Binder variants against ribosomal-protein-alanine N-acetyltransferase

The target is ribosomal-protein-alanine N-acetyltransferase.

Target sequence: MCDDRDFWNILAQVELGLETAFISVDRDDRGIAGKFTVYNVLRGSSQSAMLGYNAFLPYAGTGRTWEALVLIVDTCFAAAPHGLELHRLEINCEPENARSIALARRLGFRHEGRSPRFQLLNGRWRDCEKFALTAEEWVPLRCCRPVTSQDPDPR

Starting binder: MDVYIDPIDEDGYITLTIEGEDNLTVRFRNVDGDLHITLYDEDGDVYDSVVIEDAPDISDFQFNVIEVR

A model of the two together, with the target as the first chain:
């Protein structure tokens, strides 16, 4: 956890059999900055899920999606009751989605290959670039958020 | 900061209430296959809303809010 953390994940209740969605809200203007889903959850010997994310205008390209994703991955690998106890996350991006691919790489997800016609989206089967991250790989990314002196108190 | 979740109600809404320095309410609802998300201030006025087309059923999800810079 970085010093001066005032962004946080508020997970009101964990039900490990449910899929999880997050909505990011801008601290200053209270706009909805993005949505994030932890879906296709597999328990048992897998303990894995897929991670989806979208930024909304005007917040796209402002670093807010990165900030939220760091917290969400922390939550995915953390223990209950405030974490999802996952071991592995996957990101699947269309090959043309350079922004999403760049975010996956920046988070440290490993590229594992390309799957033709992997997902049905908007009536069409879409190719996906496949990325994955395990809990052991995540520890080196306990990053500080970008430095400013404006932060409120931590918890 | 206290977080309260009301389970899906008879009108199809899931509501999260976050009580703190300034209270925040988030409501989620499926409408005609889309997901409607609305953020309210403590007076009940809308801060923001978005619609996500062709969204999964909200009863299959638990919802959470995070603050970002």
């Amino acid at each position: 956890m970085c010093d001066d953390r005032d962004f946080w994940n508020i997970l009101a209740q964990v039900e490990l059999g449910l899929e999880t969605a997050f909505i990011s809200v801008d601290r200053d203007d209270r706009g909805i900055a993005g949505k994030f889903t932890v879906y296709n959850v597999l328990r048992g010997s897998s303990q894995s899920a897929m991670l989806g994310y979208n930024a909304f205008l005007p917040y796209a390209g402002t670093g807010r999606t990165w900030e939220a994703l760091v917290l969400i991955v922390d939550t995915c690998f953390a223990a209950a009751p405030h974490g999802l106890e996952l071991h592995r996350l996957e990101i699947n991006c269309e090959p043309e989605n350079a922004r999403s691919i760049a975010l996956a790489r920046r988070l440290g997800f490993r590229h594992e290959g390309r799957s033709p016609r992997f997902q049905l989206l908007n009536g069409r089967w879409r190719d996906c670039e496949k990325f994955a991250l395990t809990a052991e790989e995540w520890v080196p990314l306990r990053c500080c958020r970008p430095v400013t002196s404006q932060d409120p108190d931590p918890r | 900061m206290d977080v309260y979740i009301d389970p899906i109600d008879e009108d199809g809404y899931i509501t999260l209430t976050i009580e703190g320095e300034d209270n925040l309410t988030v409501r989620f609802r499926n409408v005609d296959g889309d997901l409607h998300i609305t953020l309210y201030d403590e007076d009940g006025d809308v801060y923001d809303s978005v619609v996500i087309e062709d969204a999964p059923d909200i009863s299959d999800f638990q919802f959470n809010v995070i603050e970002v810079r």

All structures and binding changes here are computed predictions, not measurements.

The first mutant is R69L, at the binder's C-terminus. The starting design has no reliable placement on the target, so R69 has no assignable partners. The predicted effect of R69L on binding is unfavorable. The mutant cannot be placed reliably either, so contacts do not explain the cost of trading a charge for a hydrophobic side chain. The start remains the current lead.

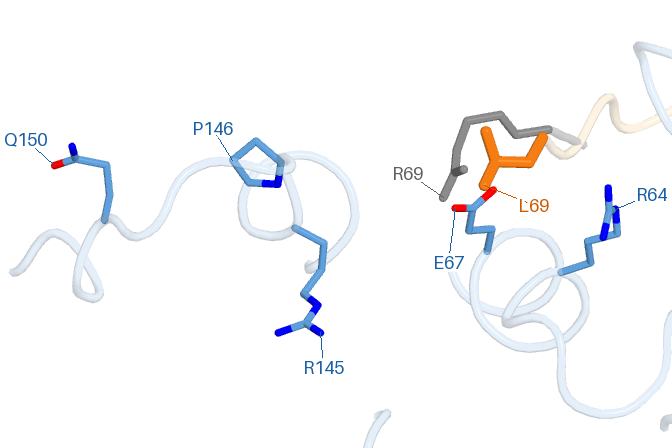
Binder edit R69L, with the old side chain in gray, the new one in orange, and target residues including R64 and E67 in blue. In every panel, a dashed line is a polar contact in that particular model; the description keeps to bonds found in a majority of the models.

I66L moves a side-chain branch in binder strand 6, where the partners of I66 are likewise undefined. Predicted affinity after I66L stands about level with that of the current lead. The binding mode is still uncertain, and this conservative swap is not kept.

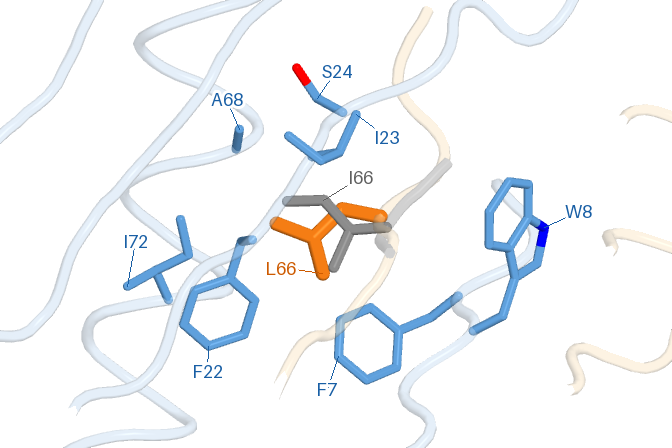
Binder edit I66L, with target residues including F22, I23 and I72.

D54Y puts an aromatic ring in place of a binder loop aspartate with no established contacts. Computationally, the binder carrying D54Y binds comparably to the current lead. Y54 only grazes target L120 and N122, probably burying too little surface to matter. The edit is set aside.

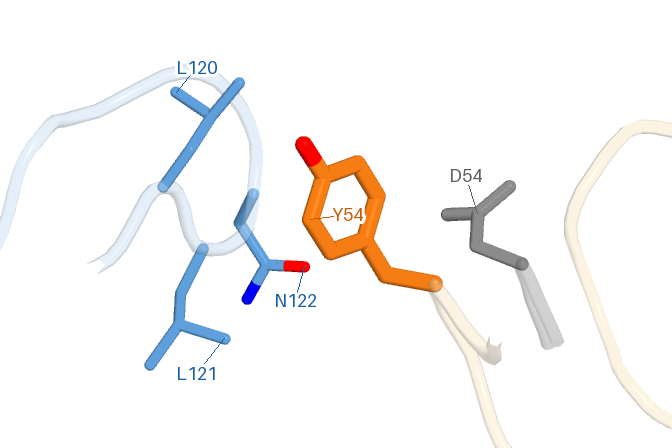
Binder edit D54Y, with target L120, L121 and N122.

E67Y replaces an acid in binder strand 6, again with no defined partners. The predicted effect on binding is favorable. The binder now takes a definite position, with Y67 against target V25. A ring plausibly suits this hydrophobic strand residue better than a carboxylate, which prefers to stay hydrated. This mutant becomes the current lead.

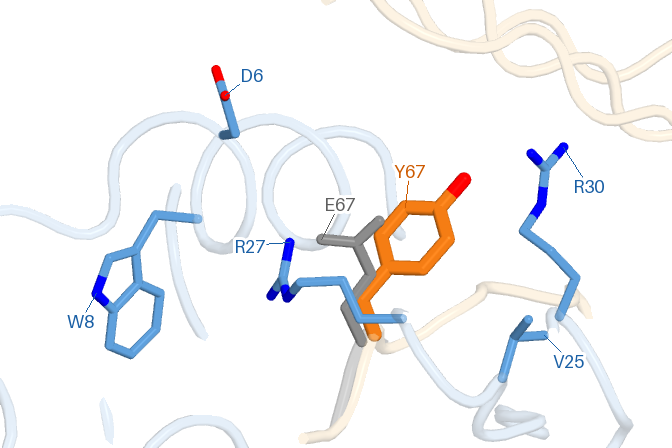
Binder edit E67Y, with target residues including V25, R27 and R30.

V68E changes the next binder residue, a valine that rests against target S24, R64 and A68 and pairs its backbone with target V25 and R27. Modelled affinity after V68E stands far below that of the current lead. The binder no longer has a dependable placement. Despite the nearby arginine, the site probably cannot accommodate a longer, charged side chain without disturbing the strand pairing. V68 stays.

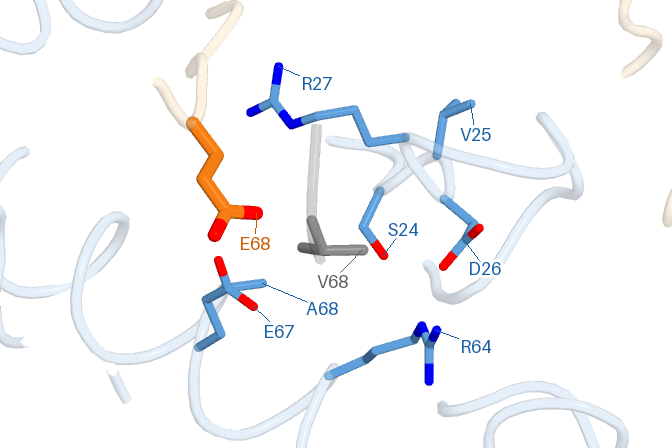
Binder edit V68E laid onto the earlier design's pose, with target residues including S24, R64 and A68.

M1Y alters the binder's N-terminal methionine, which makes no lasting contact with the target. Computationally, this mutant binds very unfavorably compared with the current lead. Its position on the target becomes uncertain, a result that the contacts do not explain. The edit is dropped.

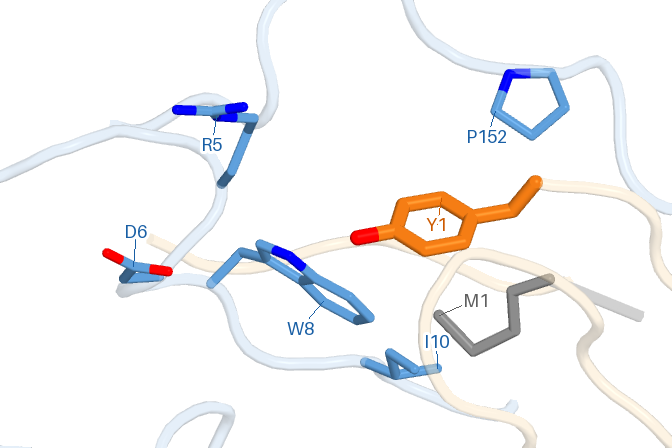
Binder edit M1Y, with target residues including R5, D6 and W8.

F61T shrinks a residue of binder strand 6 whose ring lies across target E19, T20, A21 and T37. Its predicted effect on binding is favorable. T61 only brushes target E19 and A21. Binder N64 gains a hydrogen bond to the target A21 backbone, while binder Q62 loses its hold on target T20. Threonine's preference for strands, or its smaller bulk beside polar neighbors, may outweigh the lost packing. F61T is carried forward.

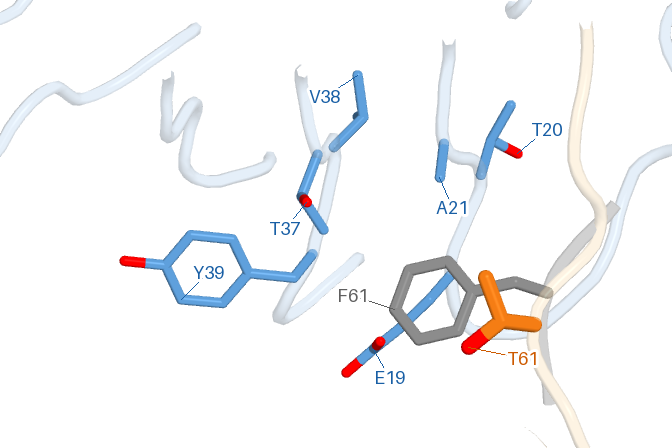
Binder edit F61T, with target residues including E19, T20, A21 and T37.

I52T edits binder strand 5, where the isoleucine sits against target K35 and F56. Predicted affinity after I52T stands above that of the current lead. T52 keeps both partners. Binder Q62 regains its packing and hydrogen bond with target T20, and binder N64 touches target A12 but gives up its recently gained bond to A21. A smaller, more polar side chain that is still beta-branched may sit more comfortably beside the lysine. I52T joins the current lead.

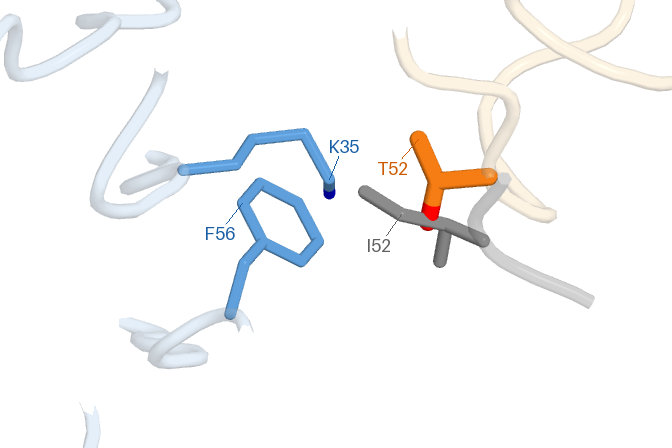
Binder edit I52T, with target K35 and F56.

L24D puts an acid in a binder loop, replacing a leucine with no consistent target contact. Computationally, the binder carrying L24D binds much less favorably than the current lead. D24 forms a salt bridge with target R30, but binder Q62 moves toward target Q13, losing its packing on L18 and its hydrogen bonds to T20 and the E15 backbone. Those distant losses may outweigh the ion pair, though their link to the edit is unclear. The mutant is not kept.

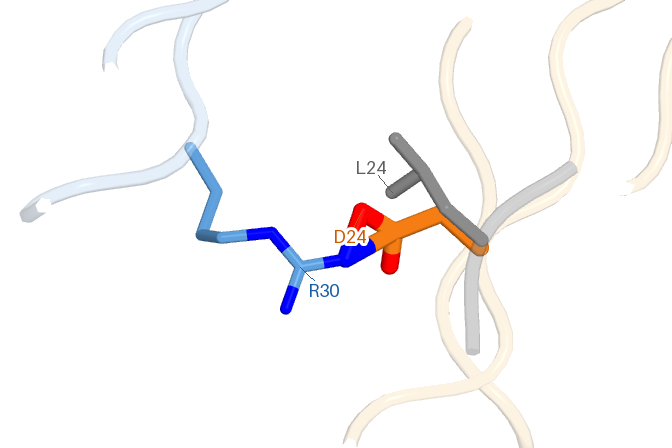
Binder edit L24D, with the old binder laid onto the new pose and target R30 drawn.

I18W+Q62R+R69D changes three binder sites. I18, in strand 2, touches target I10. Q62, in strand 6, lies against target V14, E15, L18 and T20, with hydrogen bonds to T20 and the E15 backbone. R69 sits by the like-charged target R64 and hydrogen bonds with T62 and E67. The predicted effect of the combination is strongly unfavorable. The binder shifts: W18 meets target V25, R27 and R30, R62 loses the glutamine's side-chain bonds, and D69 pairs with target R27 but approaches the acidic E67. Packing on target I23, V25 and I32 by binder I37, L39 and D48 is lost, which may explain the drop. No single edit can be blamed, and none is kept.

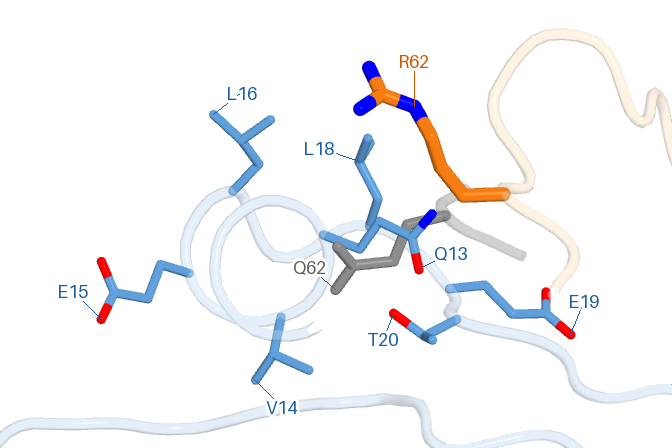
Binder edit Q62R, with target residues including Q13, E15, L18 and T20.

N64P falls in the middle of binder strand 6. The asparagine touches target L11, A12 and F22, and its backbone pairs with target A21 and I23. Computed affinity after N64P stands far below that of the current lead, and no clear binding mode remains. Proline lacks an amide hydrogen and restricts the backbone, so it probably disrupts the pairing between the two strands. N64 stays.

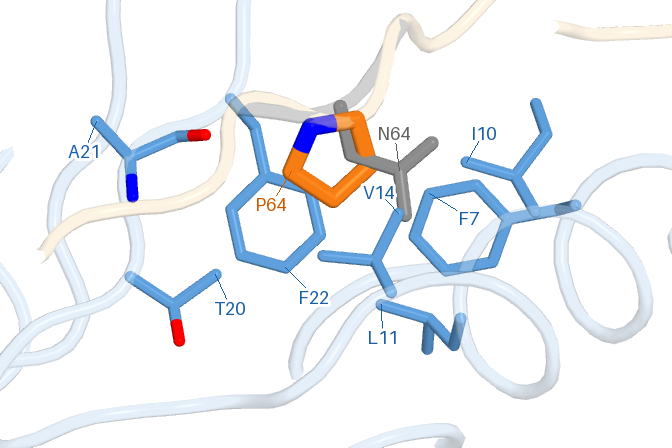
Binder edit N64P, with target residues including L11, A21 and F22.

L35Q replaces a leucine in binder strand 4 that only just reaches target K35. Computationally, this mutant binds very unfavorably compared with the current lead. Q35 gains a hydrogen bond to that lysine, but binder N64 and R69 lose theirs to the backbones of target A12 and T62. The leucine may mainly support the binder's own core, where a polar amide would be costly. The edit is dropped.

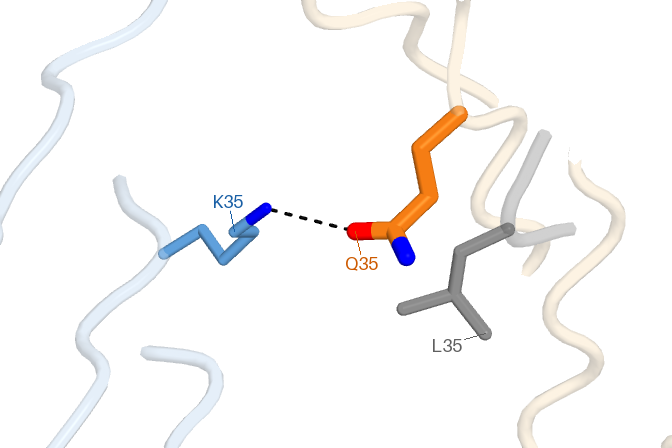
Binder edit L35Q, with target K35.

R69K edits the binder's terminal arginine, which leans on target R64, hydrogen bonds to the target T62 backbone, and bonds through its own backbone to target E67. The predicted effect on binding is essentially null. K69 keeps the R64 and E67 contacts and loses the bond to T62. That bond may be worth little, or be offset by less repulsion from R64. The current lead is unchanged.

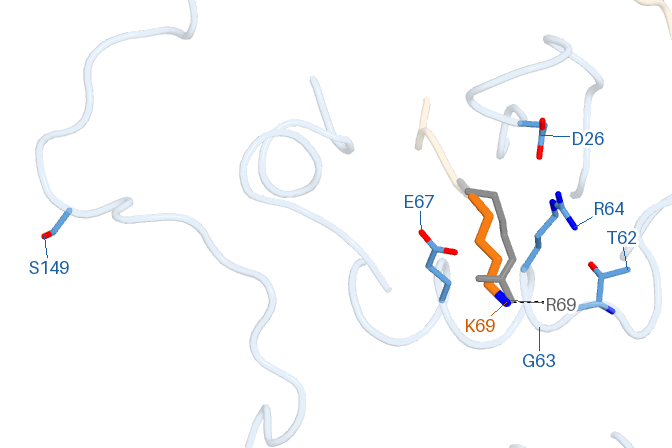
Binder edit R69K, with target residues including T62, R64 and E67.

Y47L replaces a tyrosine in binder strand 5 that rests on target R30. Predicted affinity after Y47L stands above that of the current lead. L47 rests on the same arginine, so the contacts alone do not explain the gain. A compact aliphatic group may simply fit better along the arginine's hydrocarbon stem. Y47L is carried forward.

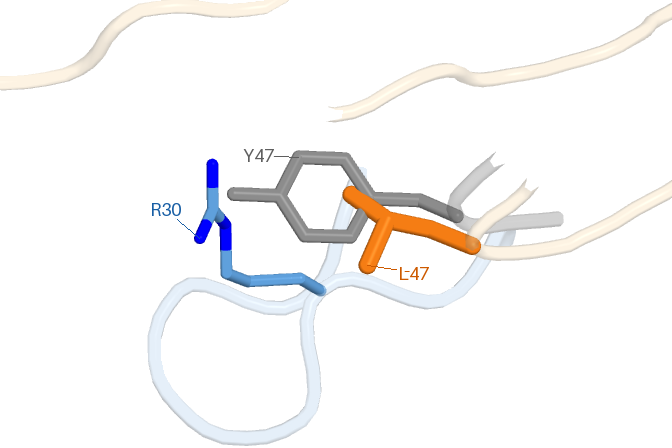
Binder edit Y47L, with target R30.

V68L enlarges the binder valine nestled among target S24, R64, E67 and A68. Computationally, the binder carrying V68L binds less favorably than the current lead. L68 keeps the backbone pairing with target V25 and R27 but no longer touches E67, and binder R69 loses its bond to that glutamate. A new salt bridge from binder D22 to target R27 does not compensate. Together with V68E, this suggests that the site prefers a small, beta-branched hydrophobic residue. V68 stays.

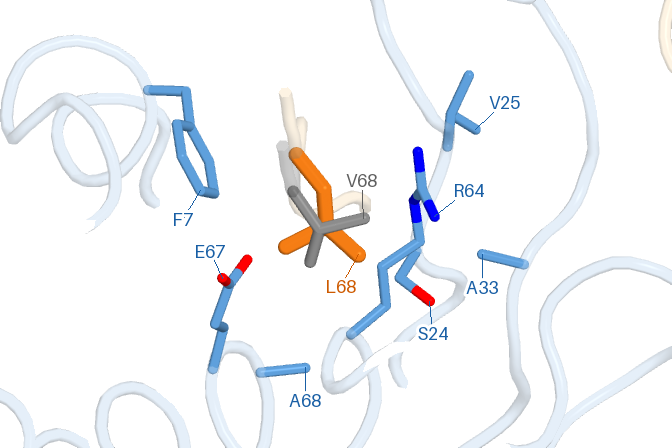
Binder edit V68L, with target residues including S24, R64, E67 and A68.

N64P is now made on a current lead in which binder N64 touches target L11 and F22 and pairs with the backbones of A21 and I23. Its predicted effect is strongly unfavorable. This time the complex can be read: P64 touches target L11, T20 and F22 and keeps the backbone bond to I23, but the bond to A21 is gone. That fits proline's inability to donate a hydrogen bond. The edit is dropped.

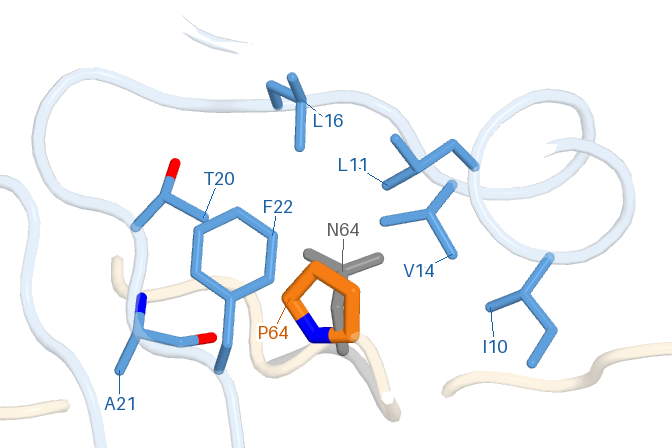
Binder edit N64P, with target residues including L11, T20, A21 and F22.

I5Q+L24D+Q62I spans binder strand 1, a loop and strand 6. I5 has no persistent target contact, and L24 skims target R30. Q62 lies against target V14, L18 and T20, hydrogen bonding to T20 and the E15 backbone. Predicted affinity after these edits stands above that of the current lead. Q5 still has no regular partner, and D24 forms a salt bridge with target R30. I62 keeps the backbone pairing with target E19 and A21 and settles against N9, Q13 and L18. Binder V26 and V65 gain contact with target I23, as does binder D22 with target R30. L24D alone was costly when it came with the loss of Q62's bonds, so it may be better tolerated with an isoleucine that does not rely on them. Credit cannot be divided, and all three edits are carried forward.

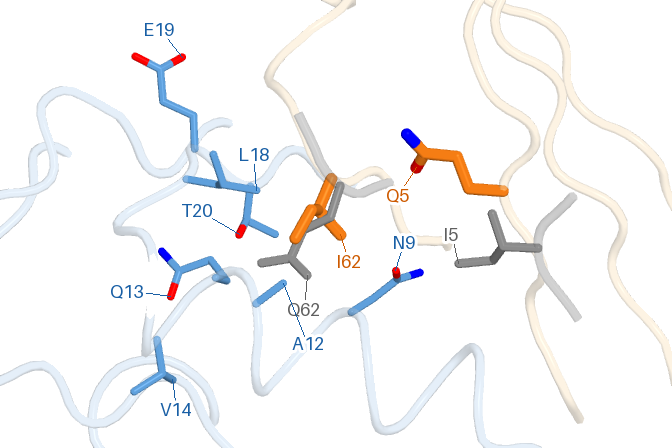
Binder edits Q62I and I5Q, with target residues including N9, Q13 and L18.

I37V+D48E+I62Q edits binder strands 4, 5 and 6. I37 touches target I23 and I32, D48 lies on target G31 and I32 and hydrogen bonds to the I32 backbone, and I62 touches target N9, Q13 and L18. Computationally, this mutant binds much less favorably than the current lead. The binder moves, taking V37 to target F56 and E48 to F56 and L57, while Q62 loses the backbone pairing with target E19. Binder V26, L39 and L47 come away from target I23, V25 and R30. Leaving this surface probably causes the loss, though the responsible edit is not isolated. None is kept.

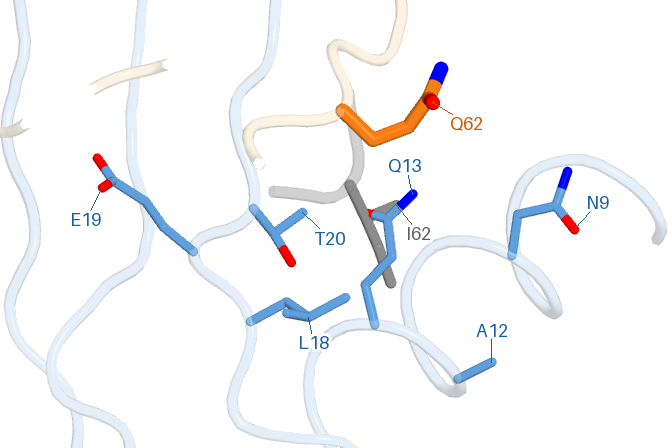
Binder edit I62Q, with target residues including N9, Q13, L18 and E19.

D54E lengthens a binder loop residue whose backbone hydrogen bonds to target K35. The predicted effect on binding is about null. E54 keeps that bond, while binder D22 loses its contact with target R30. Since this position engages through its backbone, its side chain probably matters little, consistent with D54Y. The edit is not kept.

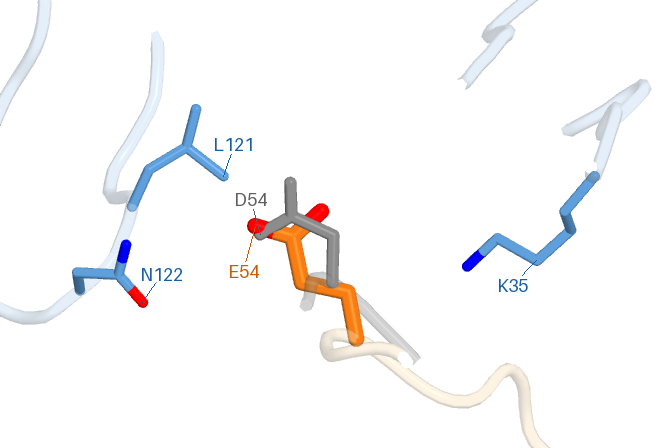
Binder edit D54E, with target K35, L121 and N122.

The best design overall carries I5Q+L24D+Y47L+I52T+F61T+Q62I+E67Y. It is predicted to bind far better than the start, with a confidently modelled interface.

Final binder: MDVYQDPIDEDGYITLTIEGEDNDTVRFRNVDGDLHITLYDEDGDVLDSVVTEDAPDISDTIFNVIYVR

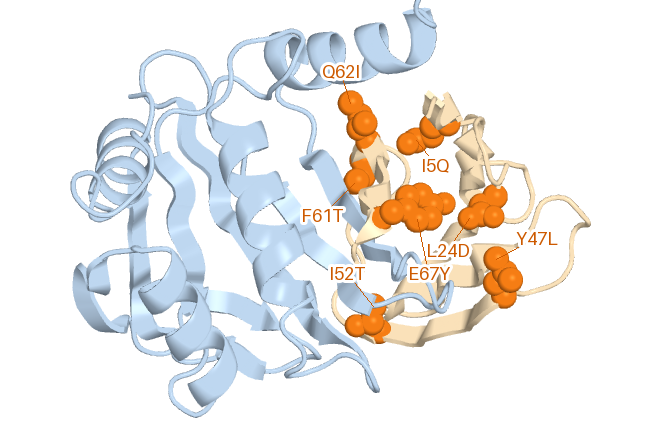
The whole final complex, with the target in pale blue, the binder in pale orange, and side chains that differ from the start as orange spheres.

The predictions favor a binder that pairs a strand with target residues E19 to R27, through the backbones of binder positions 62, 64, 66 and 68. Along this strand they favor threonine over phenylalanine at 61, an intact backbone amide at 64, tyrosine over glutamate at 67 against target V25, and a compact valine at 68 against the target helix bearing R64 and A68. Binder I66 covers target F22 and I72, and isoleucine at 62 is supported only as part of a combination.

Beside the strand, the favored design covers target I23, V25, I32 and F56 with hydrophobic binder residues V26, F28, I37, L39 and V50. The predictions prefer leucine at binder position 47 against target R30, and threonine at 52 against target K35 and F56. An aspartate at binder position 24 can pair with target R30, but its value appears to depend on the surrounding sequence.

The predictions disfavor proline at binder position 64, a larger or charged residue at 68, glutamine at 35 and tyrosine at 1. At 69, lysine is tolerated, while leucine fares worse than arginine in the starting design. A new salt bridge or hydrogen bond does not by itself improve predicted binding, and keeping the paired strand and its neighboring hydrophobic packing seated appears to matter more.